# Mutations in a minibinder against a HEAT repeat protein

The target is a HEAT repeat protein from Prolixibacteraceae, possibly a single domain of it.

Target sequence: MTKEDSAKINQDTITNLQSSNAELVNETINQLSESGNSAYLPFLFELLHSTSNDEIKRRIARLLAELKHSDAIPLIIEAIKNKAYTKELQYLVSACWENGMDYSEHLSLFIDLMIQHEFMIAFEAHTVITNMTGKISAATCEQESTKIKNALTQVSEENRQMLEEVLEFLPLLEAGIEPQSF

Starting binder, the initial reference: MSRRERRRAIVRQLIYILREYGIDEVDDFEYDDDEDIERLVEITEELIGDPNIPPEHAEMLAVLIERLRR

Predicted starting complex, target first:
């Protein structure tokens, strides 16, 4: 038997994620965290949005924090950009620094989040940015520095302080210098 | 993935917020030392109970403590 590996979604798994039985939902999330199949992420984002069960939310957050494969990056980024998931932003953004993947190609998005949102989201985005290790171009550094400087008078004092720190950090990312950590 | 690196990031987040309240004791903490982390949690839980801090900061501090348990 040829085992051609096509990206597979098992409909029984999706049905289980949508069950009213919270124990079954939680077990299904645990099984998915072991598999690492990113194809299920859109269904997990929708469950995160639709559920009122805090334990389910925490298990989805744990799964997102433990993602290891870079093919998940575009799916997480798409969810962050989806206006329907505004209430889930803290879960989605914190996952980006918790899973430890490199989001430096999406630097502009995280800076926008710091400008557009209140402290909780801006703080998570600040953590994503300051954990980035990928080098950015001189053009990106200049563009994003200008964006921050133009926004400083439009944001809260707390967000302004964090944006000023990011402004100091960007040249280090351009130079490929790892930031000092405590 | 790297459990140690994640823990260090959470500790940095806690210290970042605590410094805004003049709690300079945390500046000397080792981020990988269990005793310092235990002390950090104690300080954080005391601050969460302070009715004078912004609710957003108390909420974020509580989130960060919960993350340390994961």
């Amino acid at each position: 038997m040829t085992k051609e590996d096509s990206a597979k979604i098992n409909q029984d798994t999706i049905t289980n994620l949508q069950s009213s039985n919270a124990e079954l939902v939680n077990e299904t999330i645990n099984q998915l965290s072991e598999s690492g199949n990113s194809a299920y992420l859109p269904f997990l984002f929708e469950l995160l949005h639709s559920t009122s069960n805090d334990e389910i939310k925490r298990r989805i957050a744990r799964l997102l924090a433990e993602l290891k494969h870079s093919d998940a990056i575009p799916l997480i980024i798409e969810a962050i950009k989806n206006k329907a998931y505004t209430k889930e932003l803290q879960y989605l953004v914190s996952a980006c620094w918790e899973n430890g993947m490199d989001y430096s190609e999406h630097l502009s998005l995280f800076i926008d989040l710091m400008i557009q949102h209140e402290f909780m989201i801006a703080f998570e985005a600040h953590t994503v940015i300051t954990n980035m290790t990928g080098k950015i171009s001189a053009a990106t550094c200049e563009q994003e520095s200008t964006k921050i400087k133009n926004a400083l008078t439009q944001v809260s004092e707390e967000n302004r302080q964090m944006l000023e720190e990011v402004l100091e950090f960007l040249p280090l990312l351009e130079a490929g210098i790892e930031p000092q950590s405590f | 993935m790297s459990r140690r690196e994640r823990r260090r990031a959470i500790v940095r987040q806690l210290i970042y917020i605590l410094r805004e309240y003049g709690i300079d004791e945390v500046d000397d903490f080792e981020y990988d030392d269990d005793e310092d982390i235990e002390r950090l949690v104690e300080i954080t839980e005391e601050l969460i109970g302070d009715p004078n801090i912004p609710p957003e900061h108390a909420e974020m501090l509580a989130v960060l403590i919960e993350r340390l348990r994961r």

Every structure and binding outcome here is a prediction from a modelled interface rather than a measurement.

## Beside target Glu98 and Phe123

Trial 1. What happens when p.Arg67Lys exchanges one positive side chain for another in binder helix 3?

Prediction: The modelled interaction gets much weaker. Binder Arg67 rests against target Trp97 and forms salt bridges with target Glu98 and Glu124. Lysine keeps the Glu98 bridge and hydrogen-bonds to target Ser94, but loses Trp97 and Glu124, while other contacts also shift. Charge alone seems insufficient: arginine's broad, flat tip can engage an aromatic ring and acidic groups together.

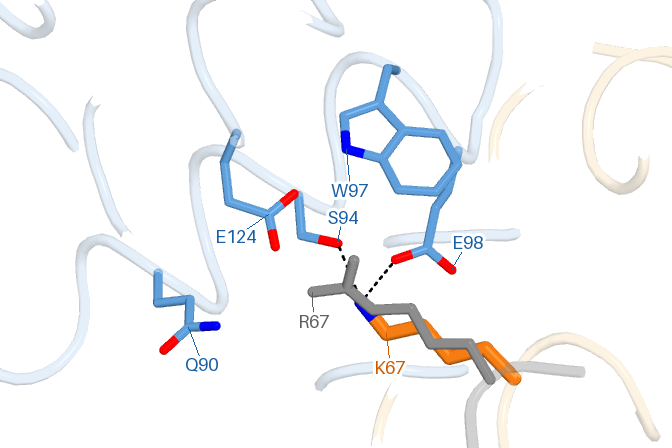
Binder p.Arg67Lys, with the old side chain gray, the new one orange, and target Ser94, Trp97, Glu98 and Glu124 blue. Each close-up shows one of several predicted models, with close polar atoms joined by dashes; the text counts only contacts that most of the models share.

Trial 2. How does the binder fare with p.Tyr16Phe/p.Tyr31Met, in helix 1 and a loop respectively?

Prediction: It is predicted to bind worse. Binder Phe16 still meets target Phe123, Met162 and Glu165, but loses contact with target His126 and has no hydroxyl to hydrogen-bond to Glu165. Binder residue 31 makes no consistent target contact in either form. Position 16 is therefore the likelier cause, although the mutations are not tested separately.

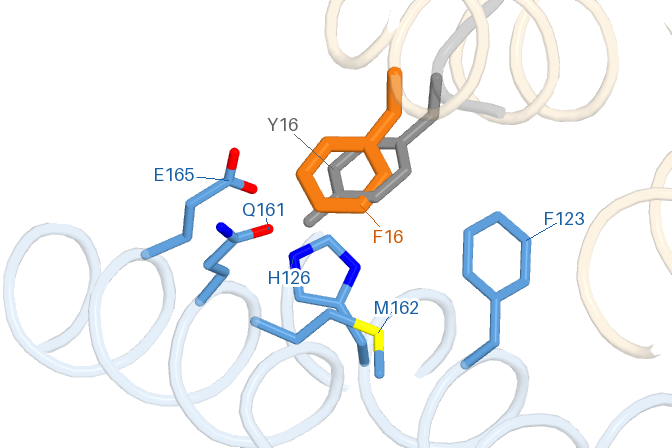
Binder p.Tyr16Phe with target Phe123, His126, Met162 and Glu165.

Trial 3. What follows from p.Arg8Phe/p.Met60Val, in binder helices 1 and 3?

Prediction: The modelled interface deteriorates. Binder Val60 touches target Phe119, Met120 and Phe123 just as Met60 does, and binder residue 8 has no stable partner before or after. The contacts do not explain the decline. A short, branched valine may fill this hydrophobic patch less well than a flexible methionine, but position 8 could also contribute.

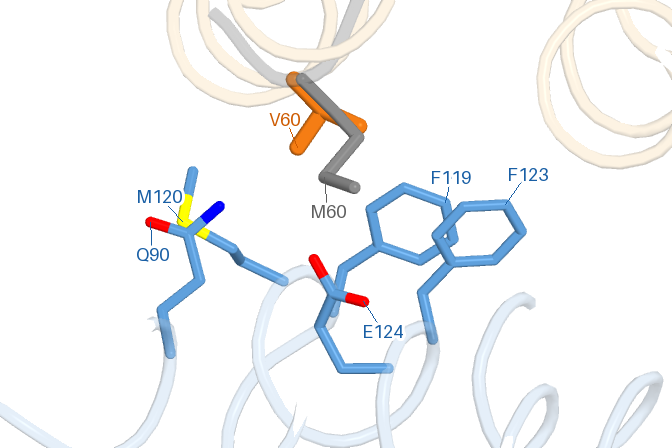
Binder p.Met60Val with target Phe119, Met120 and Phe123.

## Around target Phe119 and Glu158

Trial 4. What is the effect of p.Ile17Val, which removes one carbon from a side chain in binder helix 1?

Prediction: Predicted binding is far worse. Binder Ile17 lies against the rings of target Phe119 and Phe123. The valine variant cannot be placed reliably on the target, so its contacts are unknown. Isoleucine's extra reach may be needed to fit snugly against these rings.

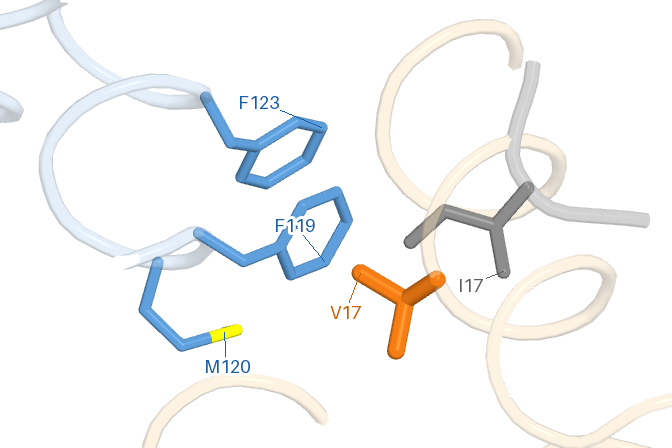
Binder p.Ile17Val with target Phe119, Met120 and Phe123.

Trial 5. How does the interface respond to p.His57Phe/p.Glu66Asp in binder helix 3?

Prediction: The modelled interface deteriorates sharply. Binder His57 contacts target Phe119 and hydrogen-bonds to target Glu158, whereas Phe57 finds no lasting partner. Binder residue 66 loses a marginal contact with target Arg58, and hydrogen bonds along binder helix 1 rearrange. Histidine's polar ring plausibly suits this mixed aromatic and acidic site, though its role is not isolated.

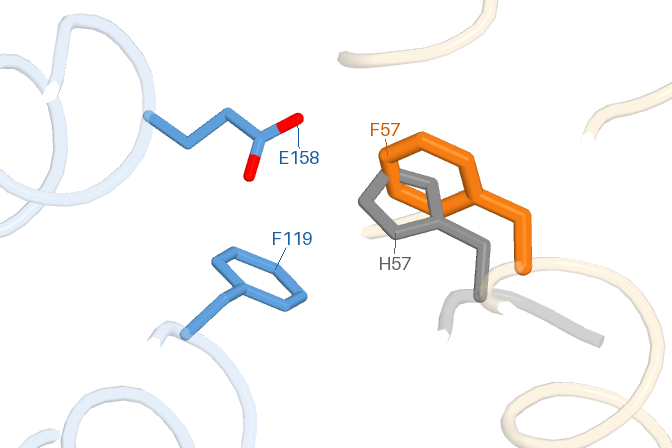
Binder p.His57Phe with target Phe119 and Glu158.

Trial 6. What does p.Glu20Gln do by replacing an acid with an amide in binder helix 1?

Prediction: The modelled interaction gets stronger, and this variant becomes the reference. Binder Glu20 puts a negative charge near target Glu158, while the similarly sized, neutral glutamine only grazes that residue. Relief of repulsion is the likely benefit, and it comes despite a lost hydrogen bond between binder Arg12 and target Asn131.

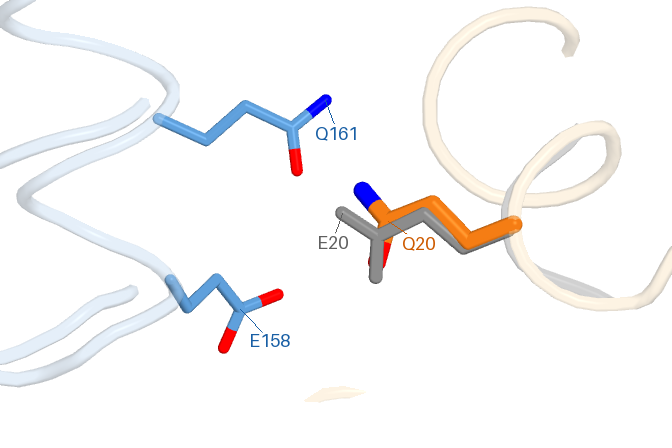
Binder p.Glu20Gln with target Glu158 and Gln161.

## Along target Phe123 and Met120

Trial 7. How does p.Arg12Glu/p.Tyr16Ser in binder helix 1 compare with the reference?

Prediction: The variant is predicted to bind worse. Binder Tyr16 spans target Phe123, Met162 and Glu165, hydrogen-bonding to the last, but serine only brushes Phe123. Binder residue 12 loses its contact with target Ser181, and binder Arg67 loses its bridge to target Glu98. Together with trial 2, this suggests a preference for tyrosine at position 16, although each trial includes another mutation.

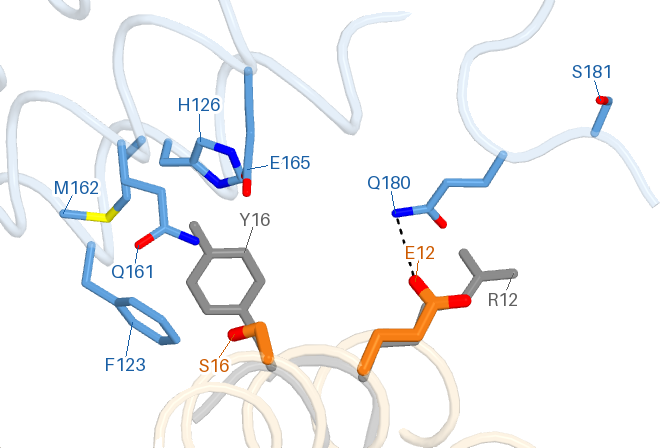
Binder p.Arg12Glu/p.Tyr16Ser with target Phe123, Met162, Glu165 and Ser181.

Trial 8. What comes of p.Met60Ala/p.Glu66Lys in binder helix 3?

Prediction: The modelled interaction becomes far weaker. Binder Met60 covers target Phe119, Met120 and Phe123, while alanine reaches only Phe119. Binder residue 66 gives up its faint contact with target Arg58. Binder His57 also loses its hydrogen bond to target Glu158, and binder Glu59 leaves target Met120. An underfilled hydrophobic patch would fit both this result and trial 3, though Lys66 may share responsibility.

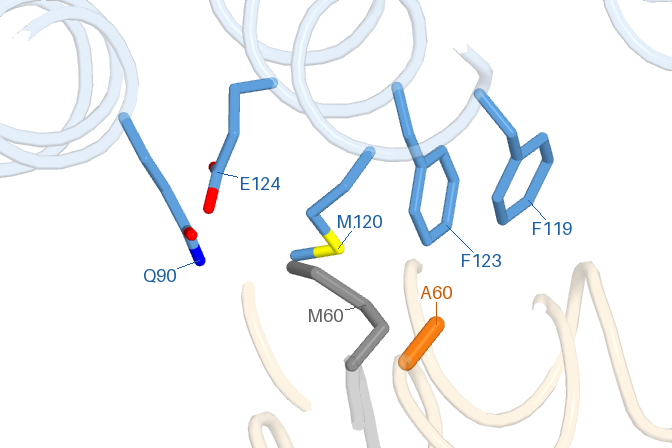
Binder p.Met60Ala with target Phe119, Met120 and Phe123.

Trial 9. How does the binder fare with p.Glu56Asp/p.Val63Leu, also in helix 3?

Prediction: The modelled interface improves, and both mutations join Gln20 in the reference. Binder Glu56 touches target Phe119 but sits near the like charge of target Glu118. The shorter aspartate avoids that pairing, keeps Phe119 and adds target Met120. Binder Leu63 skims target Gln90, as valine does, and now Met120 too, while binder Met60 gains contact with target Glu124. Less repulsion and fuller packing may both help.

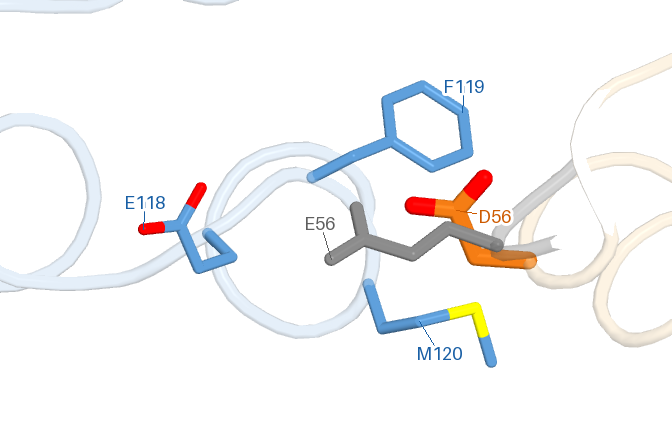
Binder p.Glu56Asp with target Glu118, Phe119 and Met120.

## Around target Trp97

Trial 10. What happens when p.Arg67Val puts a hydrophobic side chain near the end of binder helix 3?

Prediction: The variant is predicted to bind much worse. Binder Arg67 engages target Trp97, Glu98 and Glu124, and a short, uncharged valine cannot reproduce its salt bridges. No trustworthy bound arrangement emerges, so the new contacts are unknown. Since lysine also fares poorly, the site appears to favor arginine's shape as well as its charge.

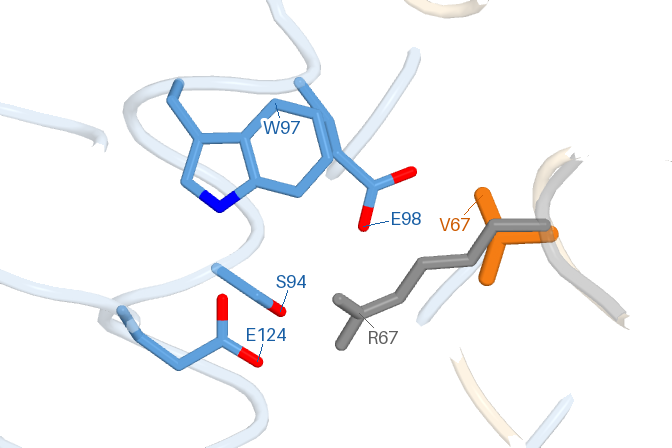
Binder p.Arg67Val laid onto the reference pose, with target Ser94, Trp97, Glu98 and Glu124.

Trial 11. What is the effect of adding an aromatic side chain to binder helix 1 through p.Gln13Trp?

Prediction: The modelled interaction weakens greatly. Binder Gln13 nestles among target Trp97, Phe123 and Thr127, hydrogen-bonding to the threonine. The variant's position on the target is too uncertain to assign contacts. Tryptophan may be too bulky for this space, and it lacks glutamine's amide.

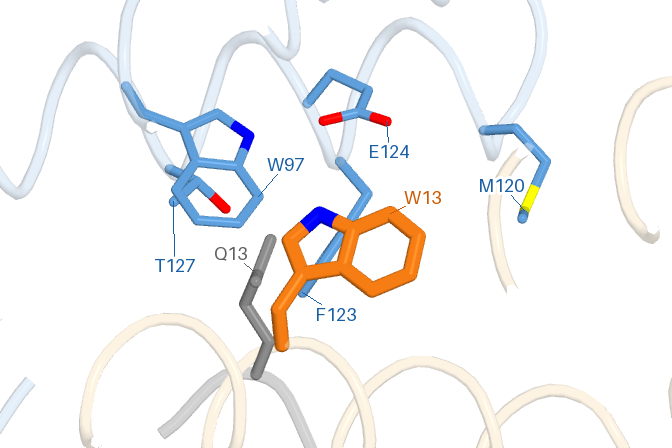
Binder p.Gln13Trp with target Trp97, Phe123 and Thr127.

Trial 12. What follows from p.Ala9Val/p.Pro54Lys, in binder helix 1 and a loop?

Prediction: This design is predicted to bind better, and both mutations enter the reference. Binder residue 9 leans on target Trp97 in either form, with valine offering more nonpolar surface. Binder Pro54 has no regular target contact, whereas Lys54 lightly touches the oppositely charged target Glu158. Either change could help, but the small contact differences do not settle which.

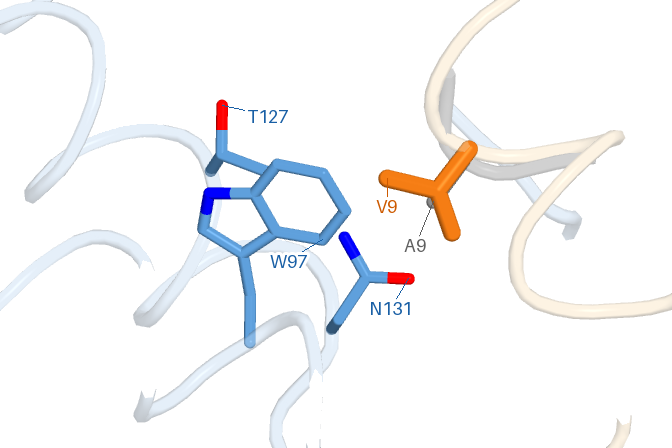
Binder p.Ala9Val with target Trp97, Thr127 and Asn131.

## The target-facing side of binder helix 1

Trial 13. How does the interface respond when p.Gln20Met makes this binder position nonpolar?

Prediction: The modelled interaction is essentially unchanged, so the reference keeps Gln20. Glutamine here just reaches target Gln161, while methionine settles against target Phe119. Meanwhile, binder His57 loses its packing against target Glu158, which may offset the gain. Both residues are neutral, consistent with charge removal being what matters in trial 6.

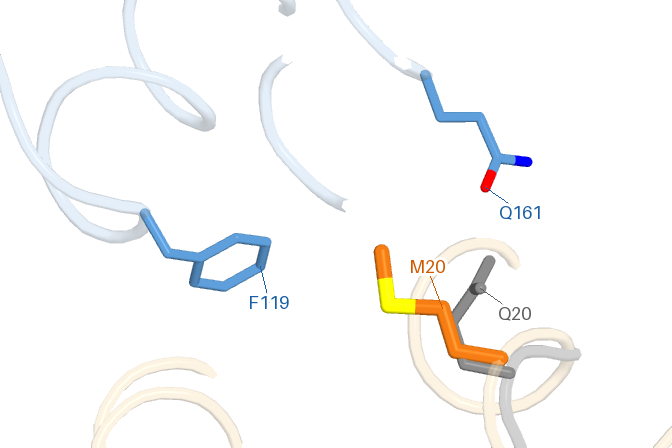
Binder p.Gln20Met with target Phe119 and Gln161.

Trial 14. What comes of p.Arg12Asp/p.Thr44Ser, in binder helices 1 and 2?

Prediction: Predicted binding stays about the same, and neither mutation is retained. Binder Arg12 rests on target Phe182 in this reference, while aspartate hydrogen-bonds to target Ser181. Binder residue 44 has no persistent target contact either way. Binder Arg8 gains a hydrogen bond to target Asn131, and binder Tyr16 loses packing against target Glu165. Position 12 seems adaptable, given its changing partners.

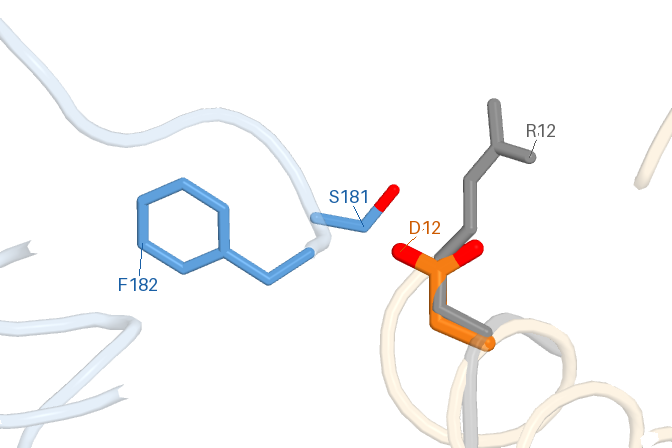
Binder p.Arg12Asp with target Ser181 and Phe182.

Trial 15. How does the binder fare with p.Ile17Ala in helix 1?

Prediction: The modelled interface deteriorates severely. Binder Ala17 keeps isoleucine's contact with target Phe123 but no longer reaches target Phe119. Binder Leu64 picks up Phe123, while binder Asp56 loses target Met120. As with valine in trial 4, a shorter side chain probably leaves the aromatic patch poorly filled.

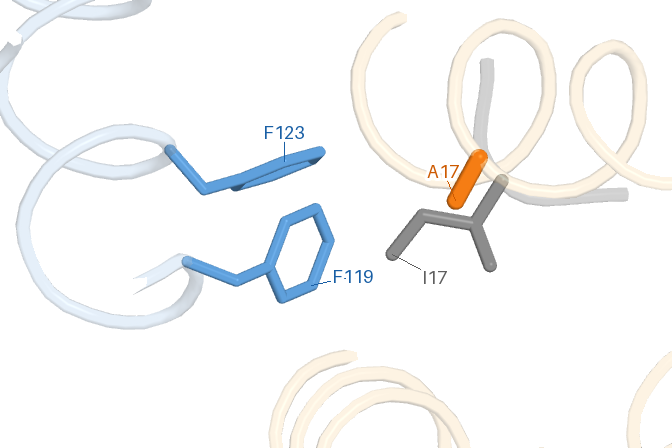
Binder p.Ile17Ala with target Phe119 and Phe123.

## The whole interface

The best design is the reference from trial 12, carrying p.Ala9Val/p.Glu20Gln/p.Pro54Lys/p.Glu56Asp/p.Val63Leu. It is predicted to bind far better than the starting binder, and its interface is modelled with confidence.

Final sequence: MSRRERRRVIVRQLIYILRQYGIDEVDDFEYDDDEDIERLVEITEELIGDPNIKPDHAEMLALLIERLRR

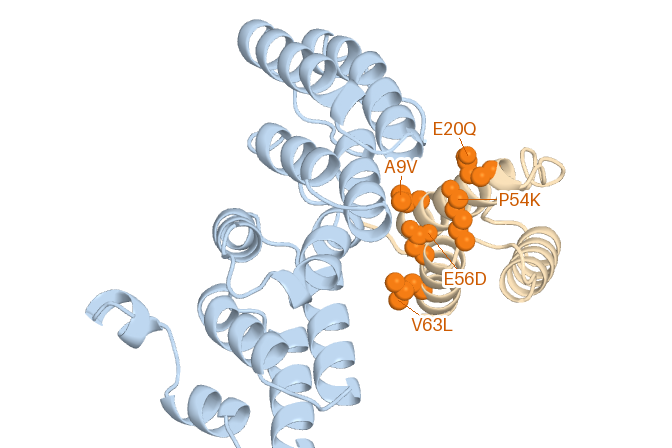
The final complex, with the target pale blue, the binder pale orange and the side chains that differ from the start as orange spheres.

The predictions favor a binder that covers target Phe119, Met120 and Phe123 with sufficiently long hydrophobic side chains. Isoleucine at binder position 17 has the clearest support, with methionine at 60 supported by paired mutations. Around target Trp97, they favor binder Gln13, which hydrogen-bonds to target Thr127, and binder Arg67, which bridges target Glu98 and Glu124. Binder Val9 and Ile10 add nonpolar contact with that tryptophan. At the border of the hydrophobic patch, the polar rings of binder Tyr16 and His57 appear preferable, again on evidence from paired mutations.

Near target Glu158, a neutral residue such as glutamine or methionine is favored at binder position 20. Binder Asp56 with Leu63, and Val9 with Lys54, are supported as pairs, while position 12 seems to allow some freedom. The predictions argue against shortening binder residues 17 or 60, placing tryptophan at 13, replacing Arg67 even with lysine, and putting glutamate at 20 beside the target's own negative charge.